# A nanobody at the surface of Anaphase-promoting complex subunit 2

The target is Anaphase-promoting complex subunit 2 from Mesangiospermae, possibly a single domain of it: MIDSSKTSVYGGSCEELLVGDEEGERCVASIEDQIRIEMTIYEKFIMGMLTNFGSMALDRIHNTLKMFCVADPTYDKSLQQLQSFLSGLVSEEKLELRDGMYFLKK

The starting nanobody, numbered sequentially along its chain: DVQLVESGGGVVQPGGSLRLSCVASGYTGKFLFMGWYRQAPGKEREKVAHIAFDDLTLYADSAKGRFTISRDESKNTVYLQMNSLRPEDTAAYYCRAVNFEDLRDYWGQGTLVTVSS

Here is the predicted structure of the unmutated complex.
């Protein structure tokens, strides 16, 4: 929190806190947290694709999102950023990754 | 075979409204998403709006706030309500659908929208 910086428990690096008081929650989110927030609107779309196809590789998920997205919001994530988001869903036990393919976790 | 048929195009004055419809026939499954594209003379085709199977809607910046995409699942129809039309909205408007089964694209033949005084 706290970006850091300060400690806090910060664990991290906030920058500040800018605003001085103990509100540890005023810190700026990490890059990974920001990707997660931006991608949350697509989570249900991704789950629907996996329900239908059973499994999909990273690049197929990526290309389908590029086909679906328009300008607001713009889908500007790299494959690595998408992979990071999907890894979060695996950690939350919403997906599994096996041999390069993502599956829904039941 | 799947066919998409657009309707609702026409000539309107600036500030006017039109409602486009696109009816899909020949397909009994669900589409992953459907949407509208447009192509003005001399320009590349561009996305206007998409609506997904779960009703998530996305819009181009030029359409946001003026156009509304919607669908009627019981009729396999997608609509584009276009309000506050401007001369730069003049284009051929095309319906697109992508099926769930194999992500195949389908396109309609287009309906012409002309905004002029």
């Amino acid at each position: 929190m706290i970006d850091s910086s300060k400690t806090s428990v910060y664990g991290g690096s906030c920058e500040e806190l800018l605003v001085g008081d103990e509100e540890g929650e005023r810190c700026v989110a990490s890059i990974e947290d920001q990707i997660r927030i931006e991608m949350t609107i697509y989570e249900k779309f991704i789950m629907g694709m996996l329900t239908n196809f059973g499994s999909m590789a990273l690049d197929r998920i990526h290309n389908t999102l590029k086909m679906f997205c328009v300008a607001d919001p713009t889908y500007d994530k790299s494959l690595q950023q998408l992979q990071s988001f999907l890894s979060g869903l695996v950690s939350e036990e919403k997906l599994e990754l096996r041999d390069g393919m993502y599956f829904l976790k039941k | 075979d799947v066919q998409l048929v657009e309707s609702g195009g026409g000539v309107v004055q600036p500030g006017g409204s039109l409602r486009l419809s696109c009816v899909a026939s020949g397909y009994t499954g669900k589409f992953l998403f459907m949407g509208w594209y447009r192509q003005a003379p001399g320009k590349e085709r561009e996305k206007v709006a998409h609506i997904a199977f779960d009703d998530l809607t996305l819009y181009a910046d030029s359409a946001k706030g003026r156009f509304t995409i919607s669908r009627d699942e019981s009729k396999n129809t997608v609509y584009l309500q276009m309000n506050s039309l401007r001369p730069e909205d003049t284009a051929a408007y095309y319906c697109r659908a992508v099926n769930f089964e194999d992500l195949r694209d389908y396109w309609g033949q287009g309906t012409l929208v002309t905004v002029s005084s």

Every structure and every effect on binding described here is computed, not measured.

## Along the binder's CDR loops

Problem: In step 1, do D54F in CDR2 and F100S in CDR3 together reduce the binder's affinity for the target?

Solution: No, predicted affinity increases, and this design replaces the starting one as the reference. The binder's Asp54 only grazes the target's Lys44 and Phe45, whereas Phe54 lies against the target's Gly48 and Thr51. Glycine leaves helix surface exposed, which a flat ring can plausibly cover. Binder position 100 leaves the target's Asn52, and the new serine touches the target's Phe53 and makes a backbone hydrogen bond to its Arg60. The whole pose shifts, and neither change can take the credit alone.

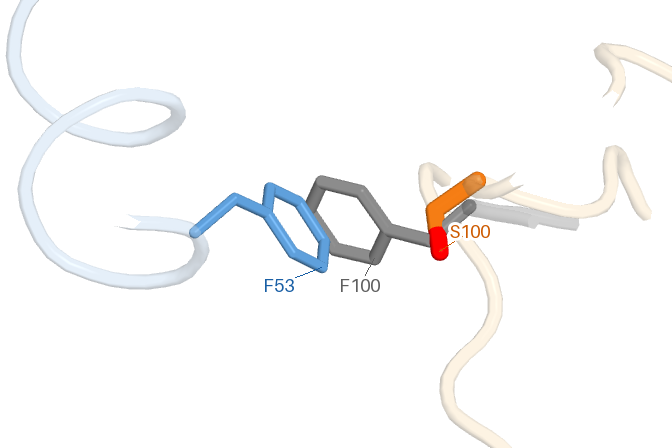
F100S near the target's Phe53, with the old binder laid onto the new pose, the old side chain gray, the new one orange and target residues blue. Throughout, dashed lines are the polar contacts of just the one model drawn; only those that persist from model to model count as bonds in the text.

Problem: In step 2, is the nanobody a worse binder than the reference after T57F in CDR2?

Solution: Yes, it is predicted to bind far worse, so Thr57 stays. This binder threonine has no lasting contact with the target, and the variant cannot be placed reliably. Lost contacts don't explain the result, though a bulky ring may disturb CDR2 itself.

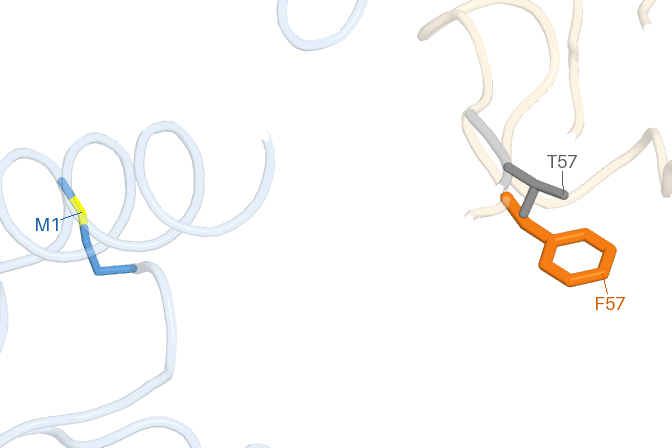
T57F, with the target's Met1.

Problem: How would you describe the impact on binding of step 3, D55F in CDR2?

Solution: Strongly negative, by the prediction, and the change is dropped. The binder's Asp55 makes no consistent target contact, yet with phenylalanine no dependable complex emerges. Aspartate often stabilizes tight turns, so its job may be to shape the loop.

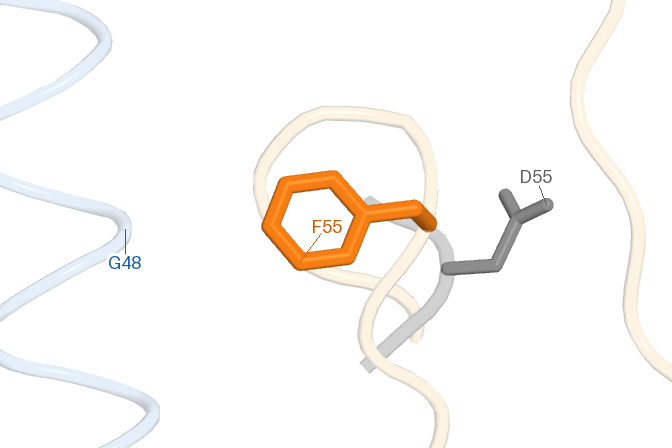
D55F, with the target's Gly48.

Problem: Is binding preserved, improved or reduced following step 4, D105F in CDR3?

Solution: Sharply reduced, as modelled, so Asp105 remains. This binder residue just brushes the target's Met67. A ring beside methionine is chemically reasonable, but the variant has no clear binding position. Perhaps the aspartate helps organize the base of CDR3.

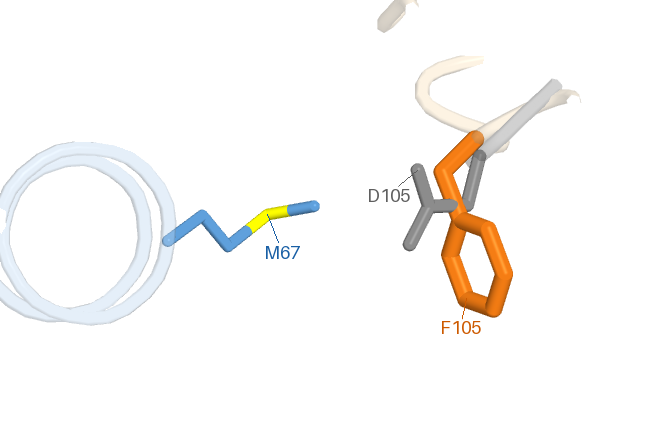
D105F near the target's Met67, with the variant laid onto the earlier design's pose.

Problem: In step 5, do F33L in CDR1 and T57I in CDR2 weaken affinity?

Solution: Yes, computed affinity falls steeply, and neither is kept. The binder's Phe33 rests against the target's Met67 and Phe68, while its Thr57 has no regular partner. With both replaced, the pose becomes uncertain. Leucine is hydrophobic but lacks the flat face that suits methionine and another ring; still, either change could be responsible.

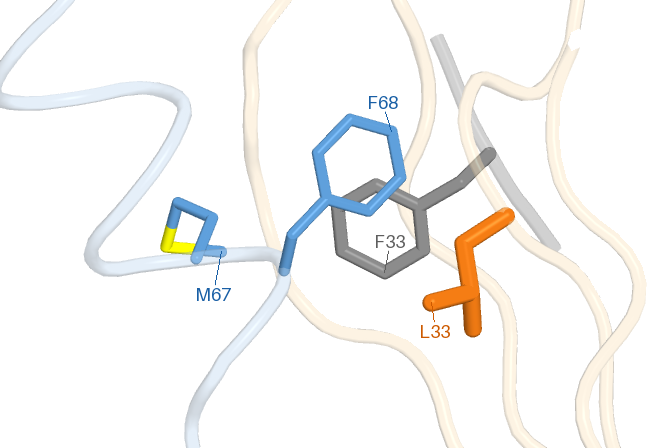
F33L, with the target's Met67 and Phe68.

Problem: Does step 6, D102G in CDR3, leave a worse binder than the reference?

Solution: No, it is predicted to bind far better and becomes the reference. The binder's Asp102 only skims the target's Arg60, and glycine makes no lasting contact. Elsewhere, the binder's Lys30, Phe33 and Phe53 gain contact with the target's Asn52, Phe45 and Phe53, respectively. The binder's Leu32 leaves the target's Phe45, and its Glu101 loses a backbone hydrogen bond to the target's Arg60.

Removing an acid near an arginine might look costly, but this pair is hardly engaged. Glycine allows backbone angles that other residues resist, which may let CDR3 and its neighbors settle more comfortably.

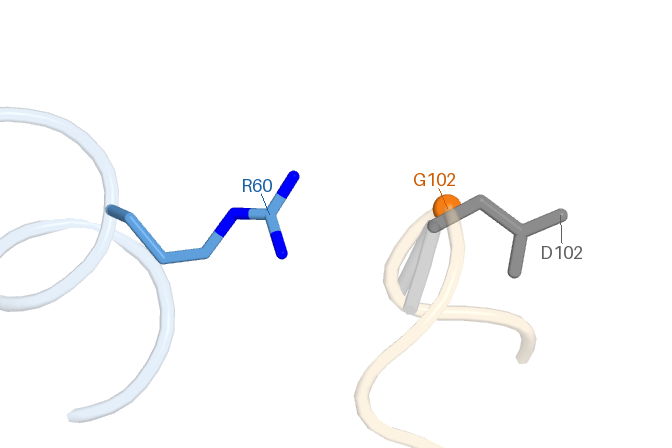
D102G, with the target's Arg60.

## CDR2 opposite the target's Phe68 and Asn52

Problem: What impact does step 7, H50S in CDR2, have on binding?

Solution: A large negative one is predicted, so His50 stays. The binder's histidine both leans on the target's Phe68 and hydrogen-bonds to its backbone. Serine keeps the touch but loses the bond, probably because it is too short. The binder's Lys30 also lets go of the target's Asn52 and Phe53, and a new contact between binder Phe54 and target Phe45 does not compensate.

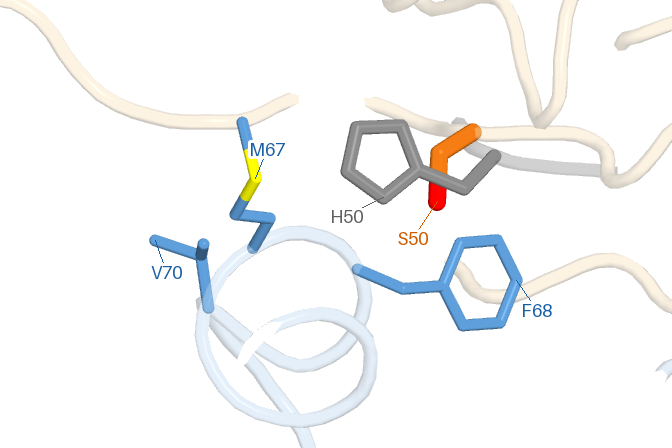
H50S, with the target's Met67, Phe68 and Val70.

Problem: After step 8, F53V in CDR2, is binding preserved, improved or reduced?

Solution: Greatly reduced in the prediction, and the change is discarded. The binder's Phe53 spreads across the target's Gly48, Met49, Asn52 and Phe53, while valine reaches only Asn52. The pose moves, the binder's Lys30 loses the target's Asn52, and its Phe54 loses a backbone hydrogen bond to the target's Lys44. A short, branched side chain seems unable to cover this stretch of helix.

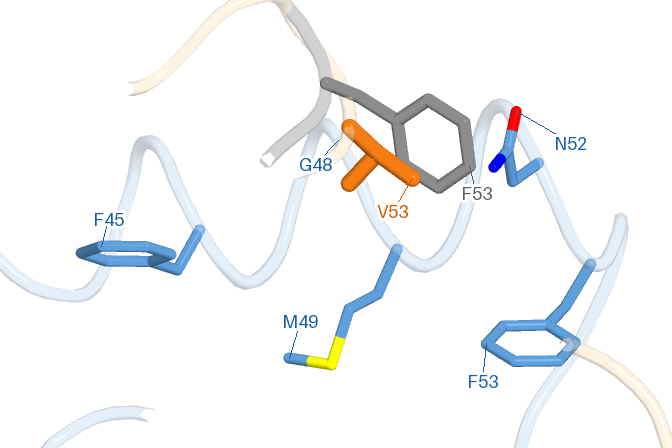
F53V, with the target's Phe45, Gly48, Met49, Asn52 and Phe53.

Problem: Does step 9, H50F in CDR2, lower affinity for the target?

Solution: Yes, predicted affinity drops heavily, and His50 is retained. Phenylalanine still meets the target's Phe68 but cannot hydrogen-bond to its backbone. As with serine, the binder's Lys30 disengages and its Phe54 picks up the target's Phe45. A small polar residue and a large nonpolar ring fare alike, suggesting that histidine's value is a polar group held at the right distance.

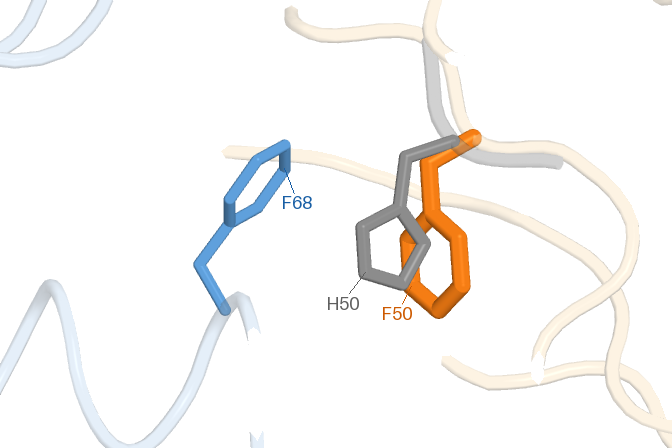
H50F at the target's Phe68, with the old binder laid onto the new pose.

## The flanks of the interface

Problem: With L103F in CDR3, is the binder of step 10 worse than the reference?

Solution: Yes, far worse by the prediction, so the change is set aside. The binder's Leu103 nestles among the target's Arg60, Asn63, Thr64 and Met67, and the phenylalanine variant finds no reliable pose. The larger, stiffer ring may not fit against this helix.

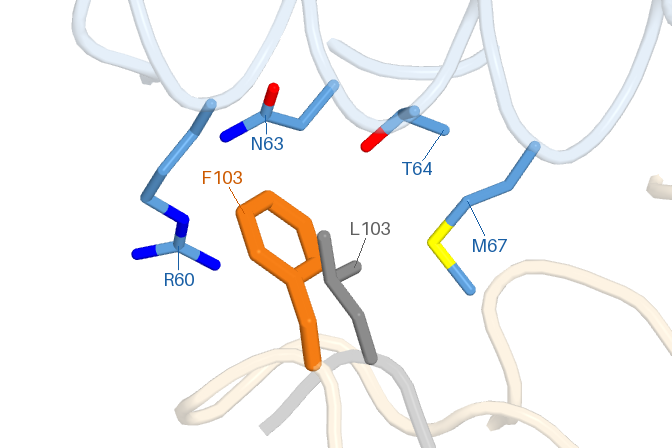
L103F, with the target's Arg60, Asn63, Thr64 and Met67.

Problem: How would you describe the effect of step 11, K30Y in CDR1?

Solution: Very negative, according to the prediction, and Lys30 stays. This binder lysine hydrogen-bonds to the target's Asn52 and lies along both it and the target's Phe53. With tyrosine, the complex is no longer well defined. Tyrosine can hydrogen-bond too, but its rigid ring may not fit where a flexible chain does.

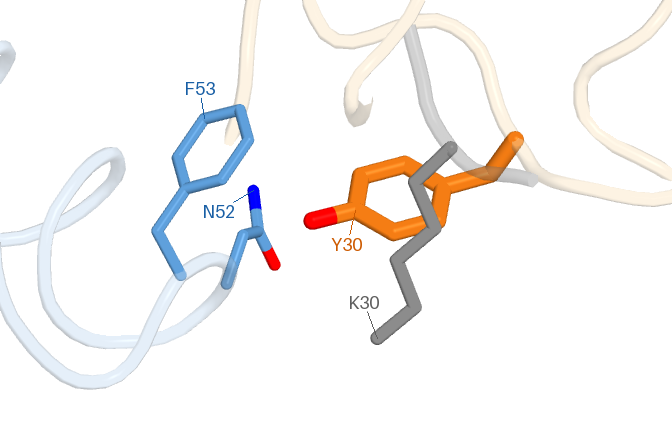
K30Y, with the target's Asn52 and Phe53.

Problem: Is binding preserved, improved or reduced by step 12, L103S in CDR3?

Solution: Roughly preserved, as modelled, and the reference keeps Leu103. Serine gives up the leucine's contacts with the target's Arg60, Asn63, Thr64 and Met67, and the binder's Phe33 loses the target's Phe45. Those contacts apparently contribute little. Read alongside L103F, this suggests a position that tolerates shrinking much better than added bulk.

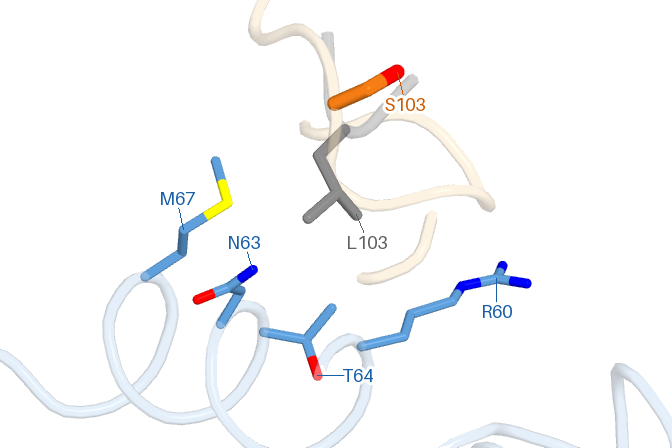
L103S, with the target's Arg60, Asn63, Thr64 and Met67.

Problem: In step 13, do I51V and L58F, both in CDR2, cost the binder affinity?

Solution: Yes, a great deal is the prediction, and both are dropped. The binder's Ile51 has only slight contact with the target's Phe68, but its Leu58 sits among the target's Ile41, Phe68, Cys69 and Pro73. The variant cannot be positioned with any certainty. A ring might crowd that hydrophobic nook, or valine might loosen the loop's support; this step cannot separate the two.

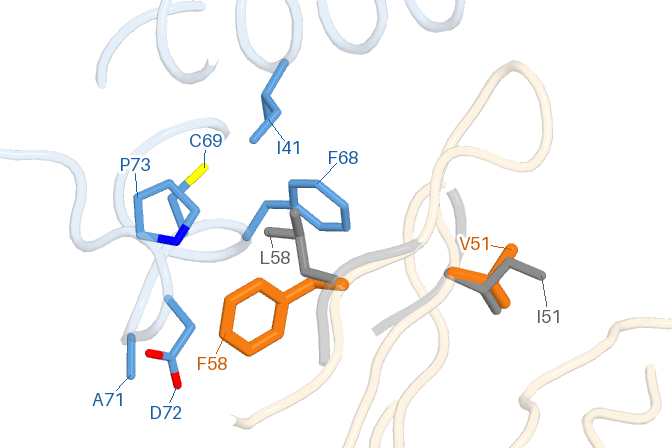
L58F and I51V near the target's Ile41, Phe68, Cys69 and Pro73, with the variant laid onto the earlier design's pose.

Problem: Is the nanobody a worse binder than the reference after step 14, S100F in CDR3?

Solution: No, it is predicted to bind better and becomes the reference. The restored phenylalanine keeps serine's contact with the target's Phe53 and its backbone hydrogen bond to the target's Arg60. It also presses against the target's Met49 and Arg60, both good partners for a ring. The binder's Phe54 gains the target's Phe45 and Met49, and its Lys47 adds contact with the target's Ala71.

The binder's Lys30 loses the target's Asn52 and Phe53, so those contacts appear dispensable. The result also hints that D54F drove the gain in step 1, although D102G has since altered the background.

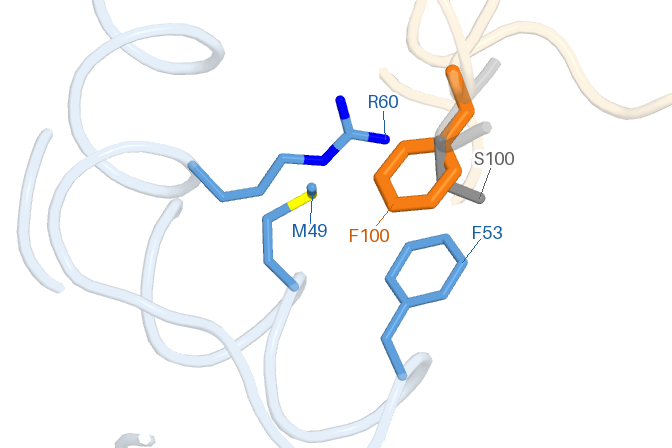
S100F, with the target's Met49, Phe53 and Arg60.

## The target's aromatic patch and its rim

Problem: What is the impact on binding of step 15, F33V in CDR1?

Solution: Heavily negative, the prediction says, so Phe33 remains. The binder's ring lies against the target's Met67 and Phe68, and with valine no trustworthy pose is found. Here position 33 changes alone, suggesting that a small hydrophobic group cannot fill the ring's place.

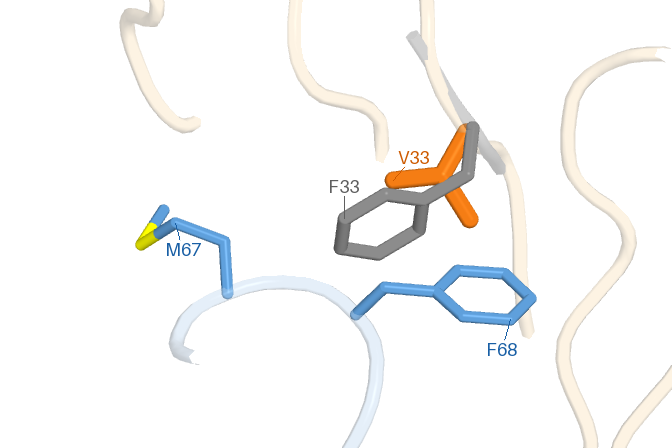
F33V near the target's Met67 and Phe68, with the variant laid onto the earlier design's pose.

Problem: Following step 16, F33Y in CDR1, is binding preserved, improved or reduced?

Solution: Severely reduced, as computed, and the change is not kept. Tyrosine retains the ring that meets the target's Met67 and Phe68, yet the binder's placement becomes unreliable. The added hydroxyl may lack room or a polar partner. Together with valine, this points to a close fit for phenylalanine.

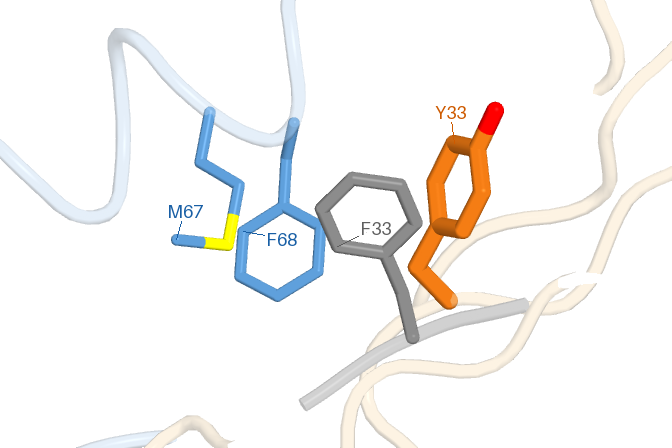
F33Y, with the target's Met67 and Phe68.

Problem: Does step 17, L56T in CDR2, reduce affinity?

Solution: Yes, predicted affinity decreases sharply, and Leu56 stays. This binder leucine tucks against the target's Lys44, Phe45 and Phe68, while the threonine variant has no settled binding mode. Shorter and more polar, threonine is probably a poor match for those rings and the lysine's hydrocarbon stem.

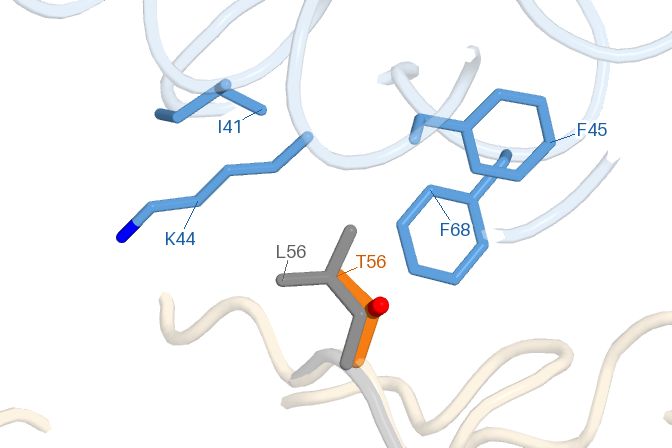
L56T near the target's Ile41, Lys44, Phe45 and Phe68, with the variant laid onto the earlier design's pose.

Problem: Does F53Q in CDR2 make the binder of step 18 worse than the reference?

Solution: Yes, it is expected to bind much worse, so the phenylalanine is kept. The binder's Phe53 rests on the target's Asn52 and Phe53, whereas glutamine only brushes the target's Gly48 and Asn52. The binder's Phe100 also stops leaning on the target's Arg60, and its Leu103 leaves the target's Asn63. Neither valine's hydrophobicity nor glutamine's length seems to substitute for a broad ring.

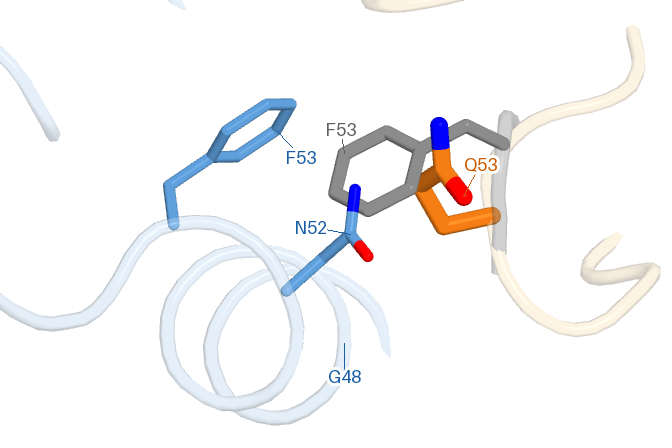
F53Q near the target's Gly48, Asn52 and Phe53, with the old binder laid onto the new pose.

Problem: How would you describe the impact of step 19, Y59H in CDR2?

Solution: Strongly negative in the prediction, and the reference stands. The binder's Tyr59 makes only glancing contact with the target's Asp72, yet histidine leaves the pose unresolved. The contacts don't account for this; the tyrosine may support the nanobody's own fold.

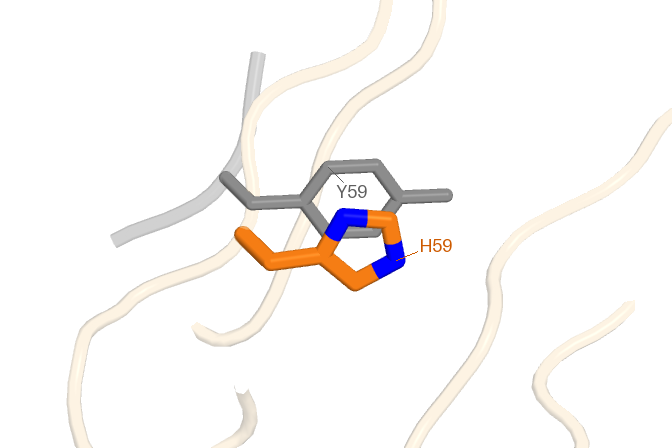
Y59H, with no target residue close enough to be drawn.

## What this target wants from a binder

The best design is the one from step 14, which differs from the start by D54F and D102G and is predicted to bind far better, in a well-defined pose: DVQLVESGGGVVQPGGSLRLSCVASGYTGKFLFMGWYRQAPGKEREKVAHIAFFDLTLYADSAKGRFTISRDESKNTVYLQMNSLRPEDTAAYYCRAVNFEGLRDYWGQGTLVTVSS

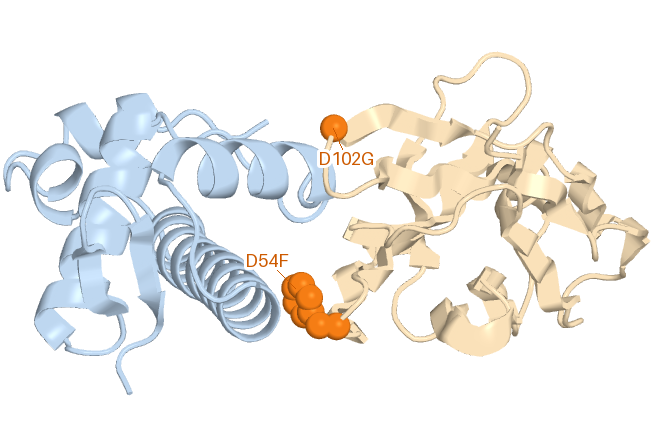
The whole final complex, with the target pale blue, the binder pale orange and the side chains that differ from the start as orange spheres.

The predictions favor hydrophobic, largely aromatic coverage of the target's Phe45, Met49, Phe53, Met67 and Phe68. On the binder, that means phenylalanine at 33 against the target's Met67 and Phe68, and leucine at 56 beside its Phe45 and Phe68. It also means phenylalanines at binder positions 53, 54 and 100, spanning the target from Phe45 to Phe53 and out to Arg60, though 54 was never changed alone. The binder's Leu58 also sits in a hydrophobic nook, but was tested only in a pair.

The predictions also favor histidine at binder position 50, where it hydrogen-bonds to the backbone of the target's Phe68, and glycine at 102, probably for the loop's shape. Binder position 103 accepts leucine or serine.

They disfavor smaller or more polar replacements at binder positions 33, 53 and 56, and new rings at 30, 55, 57, 103 and 105. Slight contact with the target does not make a position free to change, as the binder's Asp55, Thr57, Tyr59 and Asp105 all suggest.